# Mutating a minibinder against a putative endonuclease domain

The surface this binder covers is a patch of strands and loops, together with the beginning of the target's chain. The target is a putative restriction endonuclease domain-containing protein from unclassified Betaproteobacteria, and the binder is a helical miniprotein of 64 residues.

Target sequence: MRYRDLCDDPCFANVPGKIEIDVWGRMVMSPPGTYHALVQGRLCHRLAVLGGEPLGEAAIATAMGLFVTDAGWASAEFIRLHRGESPFMTAPELCVEIASPSNSAKEMEEKVAAYLGAGAQEVWILYLQSKRCEFYGQQGLLQQSRFPVDLSDLFK

Starting binder: DIENFLRVAMGWVDYFLSKGMSPEEAVERAMKLLRRIFPGSEETDRELRAVERILLEFVRELSR

Every structure and binding effect here is a computed prediction, not a laboratory measurement. All mutations are in the binder, and each mutant is built on and compared with the incumbent, the best design so far.

## R7->Y, R29->K and R35->Y

Consider R7->Y, R29->K and R35->Y. Do they raise, lower or preserve predicted binding? They lower it sharply.

In the incumbent, R7 on the first helix hydrogen-bonds to target T90 and the backbone of target M89. On the second helix, R29 rests against target W24, and R35's backbone bonds to target R2. Losing arginine's reach may matter, but the mutant cannot be placed reliably, so its contacts are unknown.

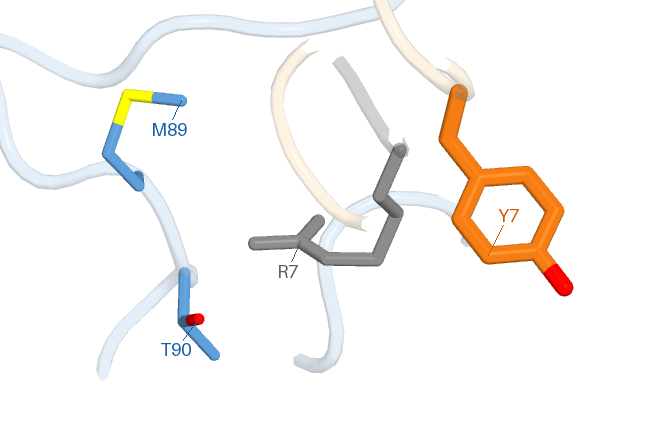
R7->Y near target M89 and T90, with the old side chain gray, the new one orange and target residues blue. The close-ups each come from a single predicted structure, whose polar contacts are dashed; some don't hold up in repeat predictions, and the text doesn't count them.

## N4->K and R36->I

Does the N4->K, R36->I mutant gain or lose predicted affinity? Neither; it is about unchanged, and the incumbent stays.

On the first helix, K4 keeps asparagine's contact with target M89 and adds a salt bridge to target E85. On the second, I36 keeps the backbone bond to target Y3 but gives up arginine's contacts with target M1, I21 and G25. Gain and loss may cancel, or both may be minor.

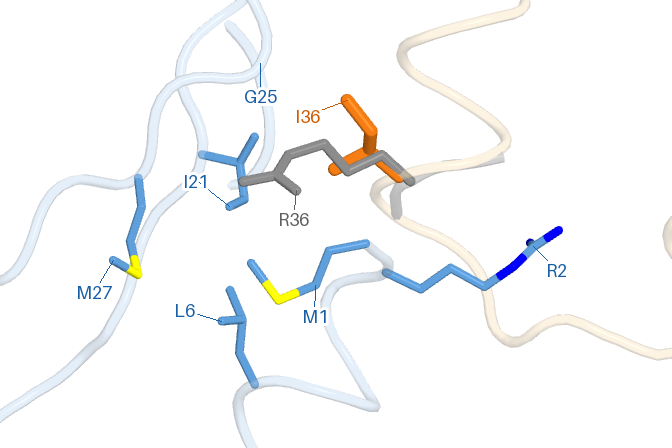
R36->I among target M1, R2, I21 and G25.

## R7->H and R35->M

Is pairing R7->H with R35->M harmful or helpful? Harmful, the prediction suggests.

No dependable pose emerges. Histidine may be too short to reproduce R7's bonds to target M89 and T90. Methionine could in principle keep the backbone bond to target R2, though this does not clear it of blame.

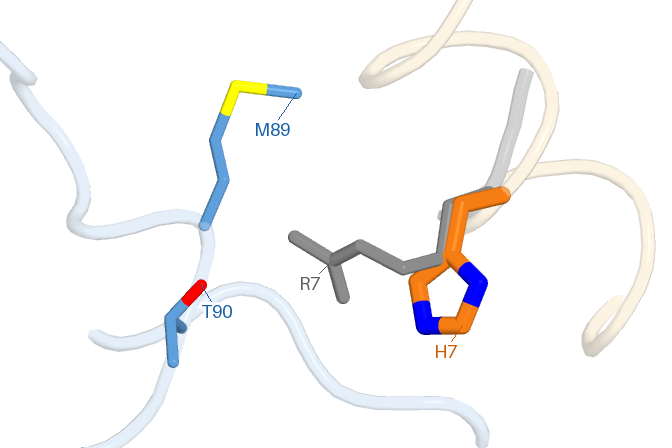
R7->H beside target M89 and T90.

## F5->V and D45->K

Good or bad for predicted binding: F5->V with D45->K? Bad.

The incumbent's F5 lies against target M89, while D45, on the third helix, grazes target R2. Valine offers less nonpolar surface, and lysine puts positive charge near an arginine. Either could hurt, but the mutant's position is too uncertain to tell.

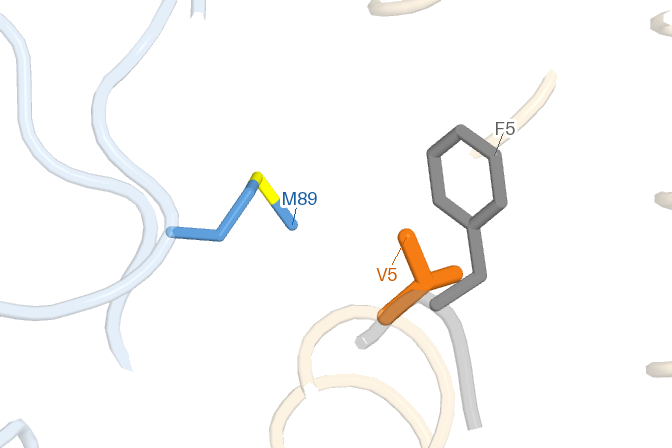
F5->V beside target M89.

## N4->S and W12->F

Is the N4->S, W12->F mutant predicted to bind more tightly than the incumbent? No; binding is expected to be weaker.

N4 touches target M89, and W12, on the first helix, contacts target A63 and hydrogen-bonds to the backbone of target T62. Phenylalanine keeps much of that bulk without a hydrogen-bond donor, possibly a poor bargain. The pose is unresolved, and serine may share the blame.

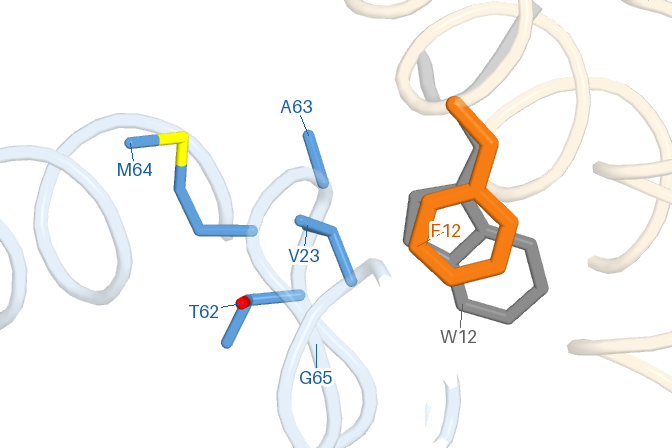
W12->F near target T62, A63 and M64.

## F16->L and D45->N

Consider F16->L with D45->N. Does predicted binding rise, fall or hold? It falls.

The incumbent's F16, on the first helix, sits against target V23 and W24. Leucine may cover them less well than a ring does, and asparagine removes a negative charge near target R2. Without a trustworthy pose, both remain conjectures.

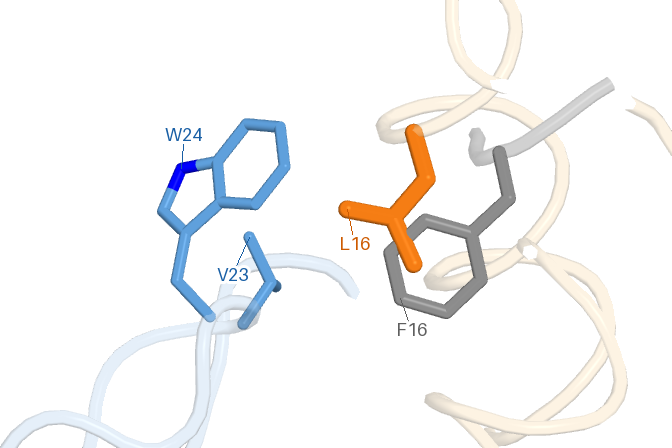
F16->L next to target V23 and W24.

## F16->H, L33->F and D45->P

Does the F16->H, L33->F, D45->P mutant gain or lose affinity in the model? It loses a great deal.

Binder F16 and second-helix L33 both meet target V23. Histidine brings polarity to this greasy spot, phenylalanine may crowd it, and proline may disrupt the third helix. No reliable arrangement is found to distinguish these possibilities.

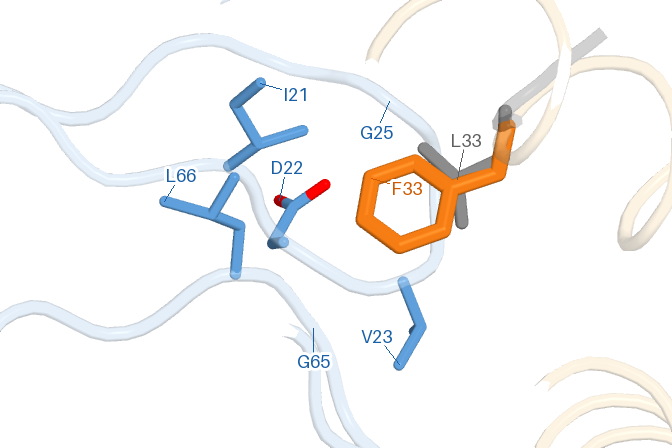
L33->F near target I21, V23, G65 and L66.

## I37->L and F38->H

Are I37->L and F38->H together harmful or helpful? Very harmful, by prediction.

Late in the incumbent's second helix, I37 touches target L66 and P87, and F38 touches target A61, P87 and M89. A change of branching and a polar ring could each spoil this nonpolar fit, though the mutant's placement is too doubtful to show it.

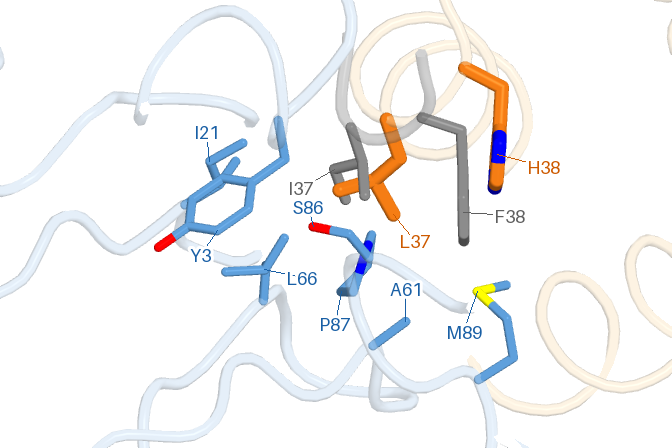
I37->L and F38->H near target A61, L66, P87 and M89.

## W12->S and S41->T

Good or bad for modelled binding: W12->S with S41->T? Very good, and this mutant becomes the incumbent.

Tryptophan's bond to the backbone of target T62 gives way to a serine bond to the backbone of target A63. Binder Y15 now reaches target M64, and binder L33 reaches target G65, suggesting that a small polar residue lets the helices settle closer. In the loop, S41 has no lasting contact and T41 only brushes target R2. Serine 12 is the likelier cause, but it is not tested alone.

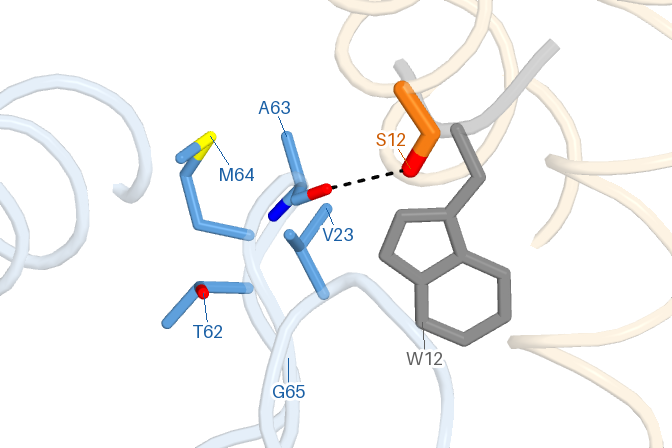
W12->S near target T62, A63, M64 and G65.

## R36->P and T41->I

Is the R36->P, T41->I mutant expected to bind more tightly than the incumbent? No; predicted binding is far weaker.

P36 makes a backbone bond with target Y3 but lacks arginine's contacts with target I21 and G25, and I41 slips away from target R2. Some contacts form elsewhere, but binder F5, M21 and F38 lose target M89, W24 and P87, respectively. Proline may distort the second helix and shift the whole interface.

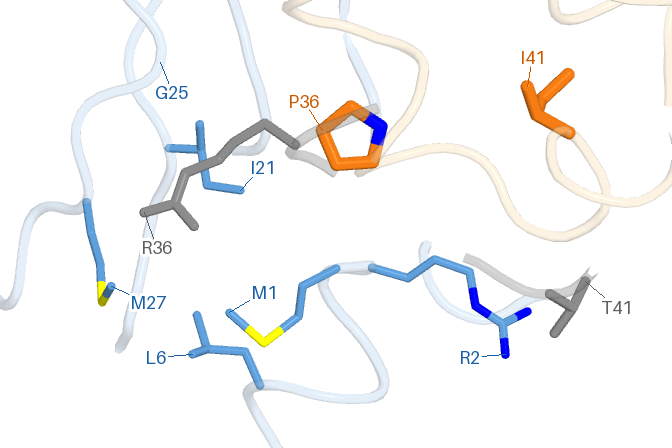
R36->P and T41->I, with target R2, I21 and G25.

## R36->I and F38->M

Consider R36->I with F38->M. Do they raise, lower or preserve computed binding? They raise it, and both are carried forward.

I36 keeps the contact with target I21 and trades a bond to target G25's backbone for a backbone bond with target Y3. M38 lets go of target A61, retains target P87 and M89, and bonds through its backbone to target R2. Binder R29 also gains a bond to target W24's backbone. Flexible methionine may help the main chain settle, though neither mutation is isolated.

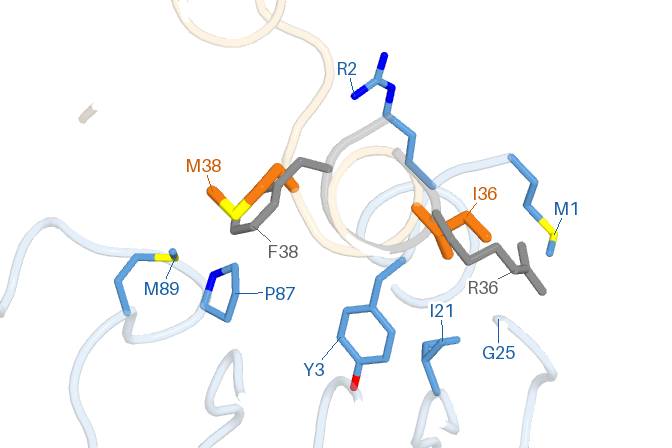
R36->I and F38->M near target Y3, I21, P87 and M89.

## N4->K, K19->Y and M38->F

Does the N4->K, K19->Y, M38->F mutant gain or lose predicted affinity? It loses affinity.

K4 again adds a salt bridge to target E85. Y19, on the first helix, reaches target W24 where lysine has no steady partner, and F38 recovers target A61. These added contacts do not explain the decline, which fits a preference for methionine at 38 without proving it.

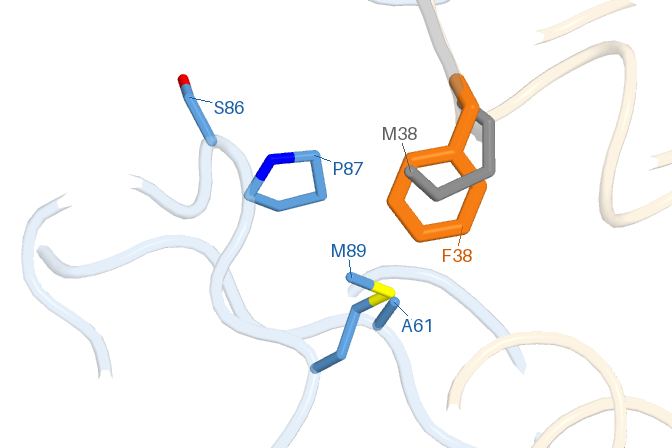
M38->F near target A61, P87 and M89.

## Y15->M, R29->Y and I37->A

Is combining Y15->M, R29->Y and I37->A harmful or helpful? Severely harmful, according to the model.

M15 keeps target V23 but loses target M64. Y29 loses arginine's hydrogen bond and packing with target W24. A37 still touches target L66 but no longer target A61 or G65. Gains by binder R7, V8 and S12 apparently cannot offset this thinner coverage.

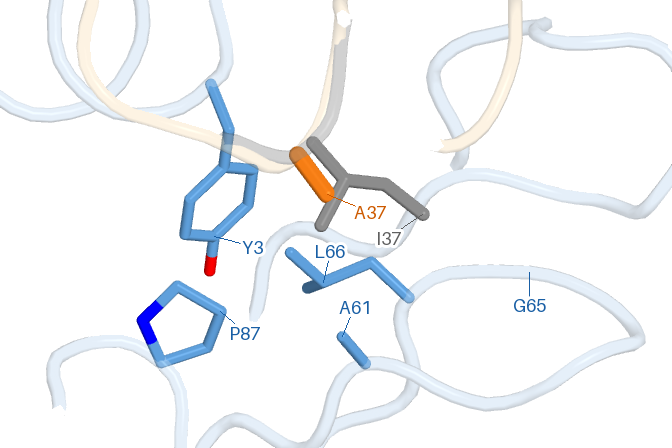
I37->A near target A61, G65 and L66.

## F5->H, R7->I and R29->K

Good or bad for predicted binding: F5->H, R7->I and R29->K? Very bad.

In the incumbent, F5 and R7 engage target M89, and R29 engages target W24. Histidine is more polar than phenylalanine, isoleucine's side chain cannot hydrogen-bond, and lysine lacks arginine's flat tip. Any could matter, since no credible pose shows what survives.

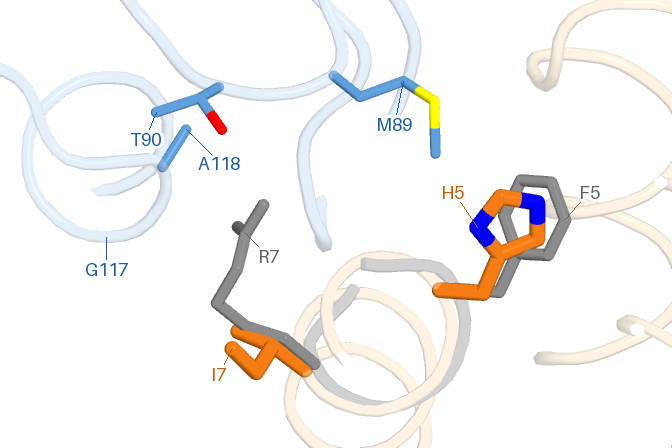
R7->I and F5->H near target M89 and T90.

## D1->N, V8->I and P39->G

Is the D1->N, V8->I, P39->G mutant predicted to bind more tightly than the incumbent? Yes, and it takes the incumbent's place.

At the binder's tip, N1 touches target M89, whereas aspartate has no steady contact. First-helix I8 exchanges valine's contact with target T62 for target A61 and M89. In the loop, P39 only skims target R2, S86 and P87, but G39 bonds through its backbone to target R4. Target R2 loses its bond to binder M38 and a salt bridge to binder D45. Fuller packing and a freer loop plausibly outweigh these losses.

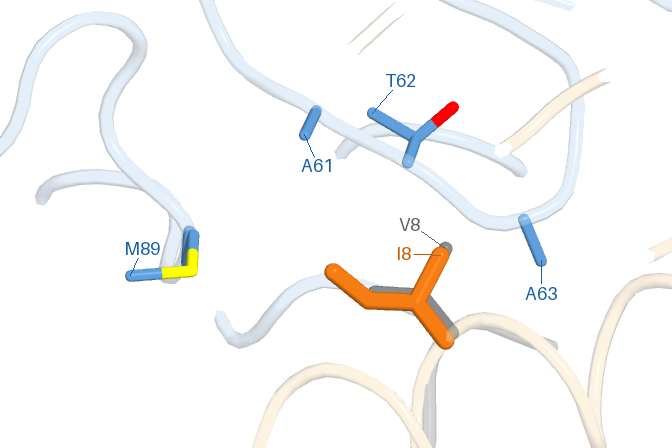
V8->I near target A61, T62 and M89.

## N4->L and G39->W

Consider N4->L with G39->W. Does predicted binding rise, fall or hold? It falls steeply, so neither is kept.

L4 touches target M89 just as asparagine does. W39 lies against target Y3, R4, C7 and S86 but forfeits glycine's backbone bond. Binder I36 and I37 lose target G25 and G65, respectively, and binder K19 nears the like-charged target K106. The large ring may lever the binder aside, despite new contacts from binder I37 to target I21 and binder D45 to target R2.

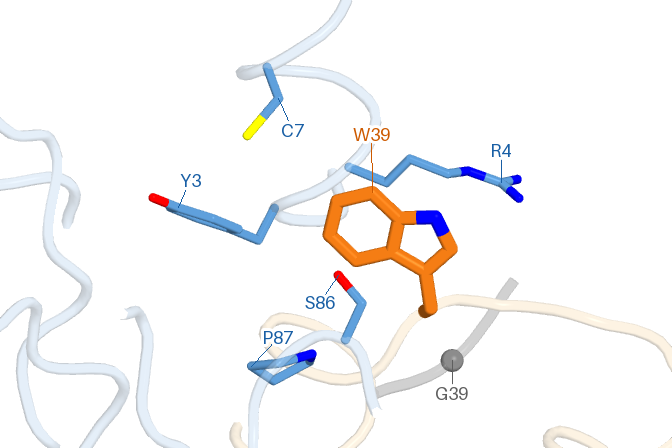
G39->W near target Y3, R4, C7 and S86, with the old binder laid onto the new pose.

## What this target wants from a binder

The best design carries D1->N, V8->I, W12->S, R36->I, F38->M, P39->G and S41->T. It has a confidently modelled interface and is predicted to bind far better than the start.

Final binder: NIENFLRIAMGSVDYFLSKGMSPEEAVERAMKLLRIIMGGTEETDRELRAVERILLEFVRELSR

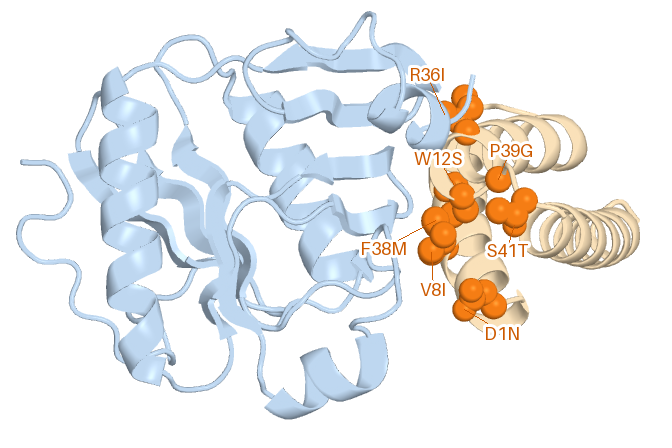
The final complex, with the target pale blue, the binder pale orange and side chains that differ from the start as orange spheres.

Because the mutations come in groups, advice on any single position is an inference. The predictions favor nonpolar coverage of target M89 and A61 from binder F5, I8, I37 and M38, and of target V23 and W24 from binder Y15, F16, M21 and L33. They also favor keeping arginine at binder positions 7 and 29, beside target M89 and W24.

Near the target's main chain, they favor a small hydrogen-bonding residue at binder position 12. Isoleucine at 36, methionine at 38 and glycine at 39 suit a stretch whose backbone bonds to target Y3 and R4.

They disfavor proline within the helices, large rings at 12 or 39, and smaller or more polar replacements at 5, 16 and 37. Extra contacts alone, including a salt bridge to target E85, are no assurance of better predicted binding.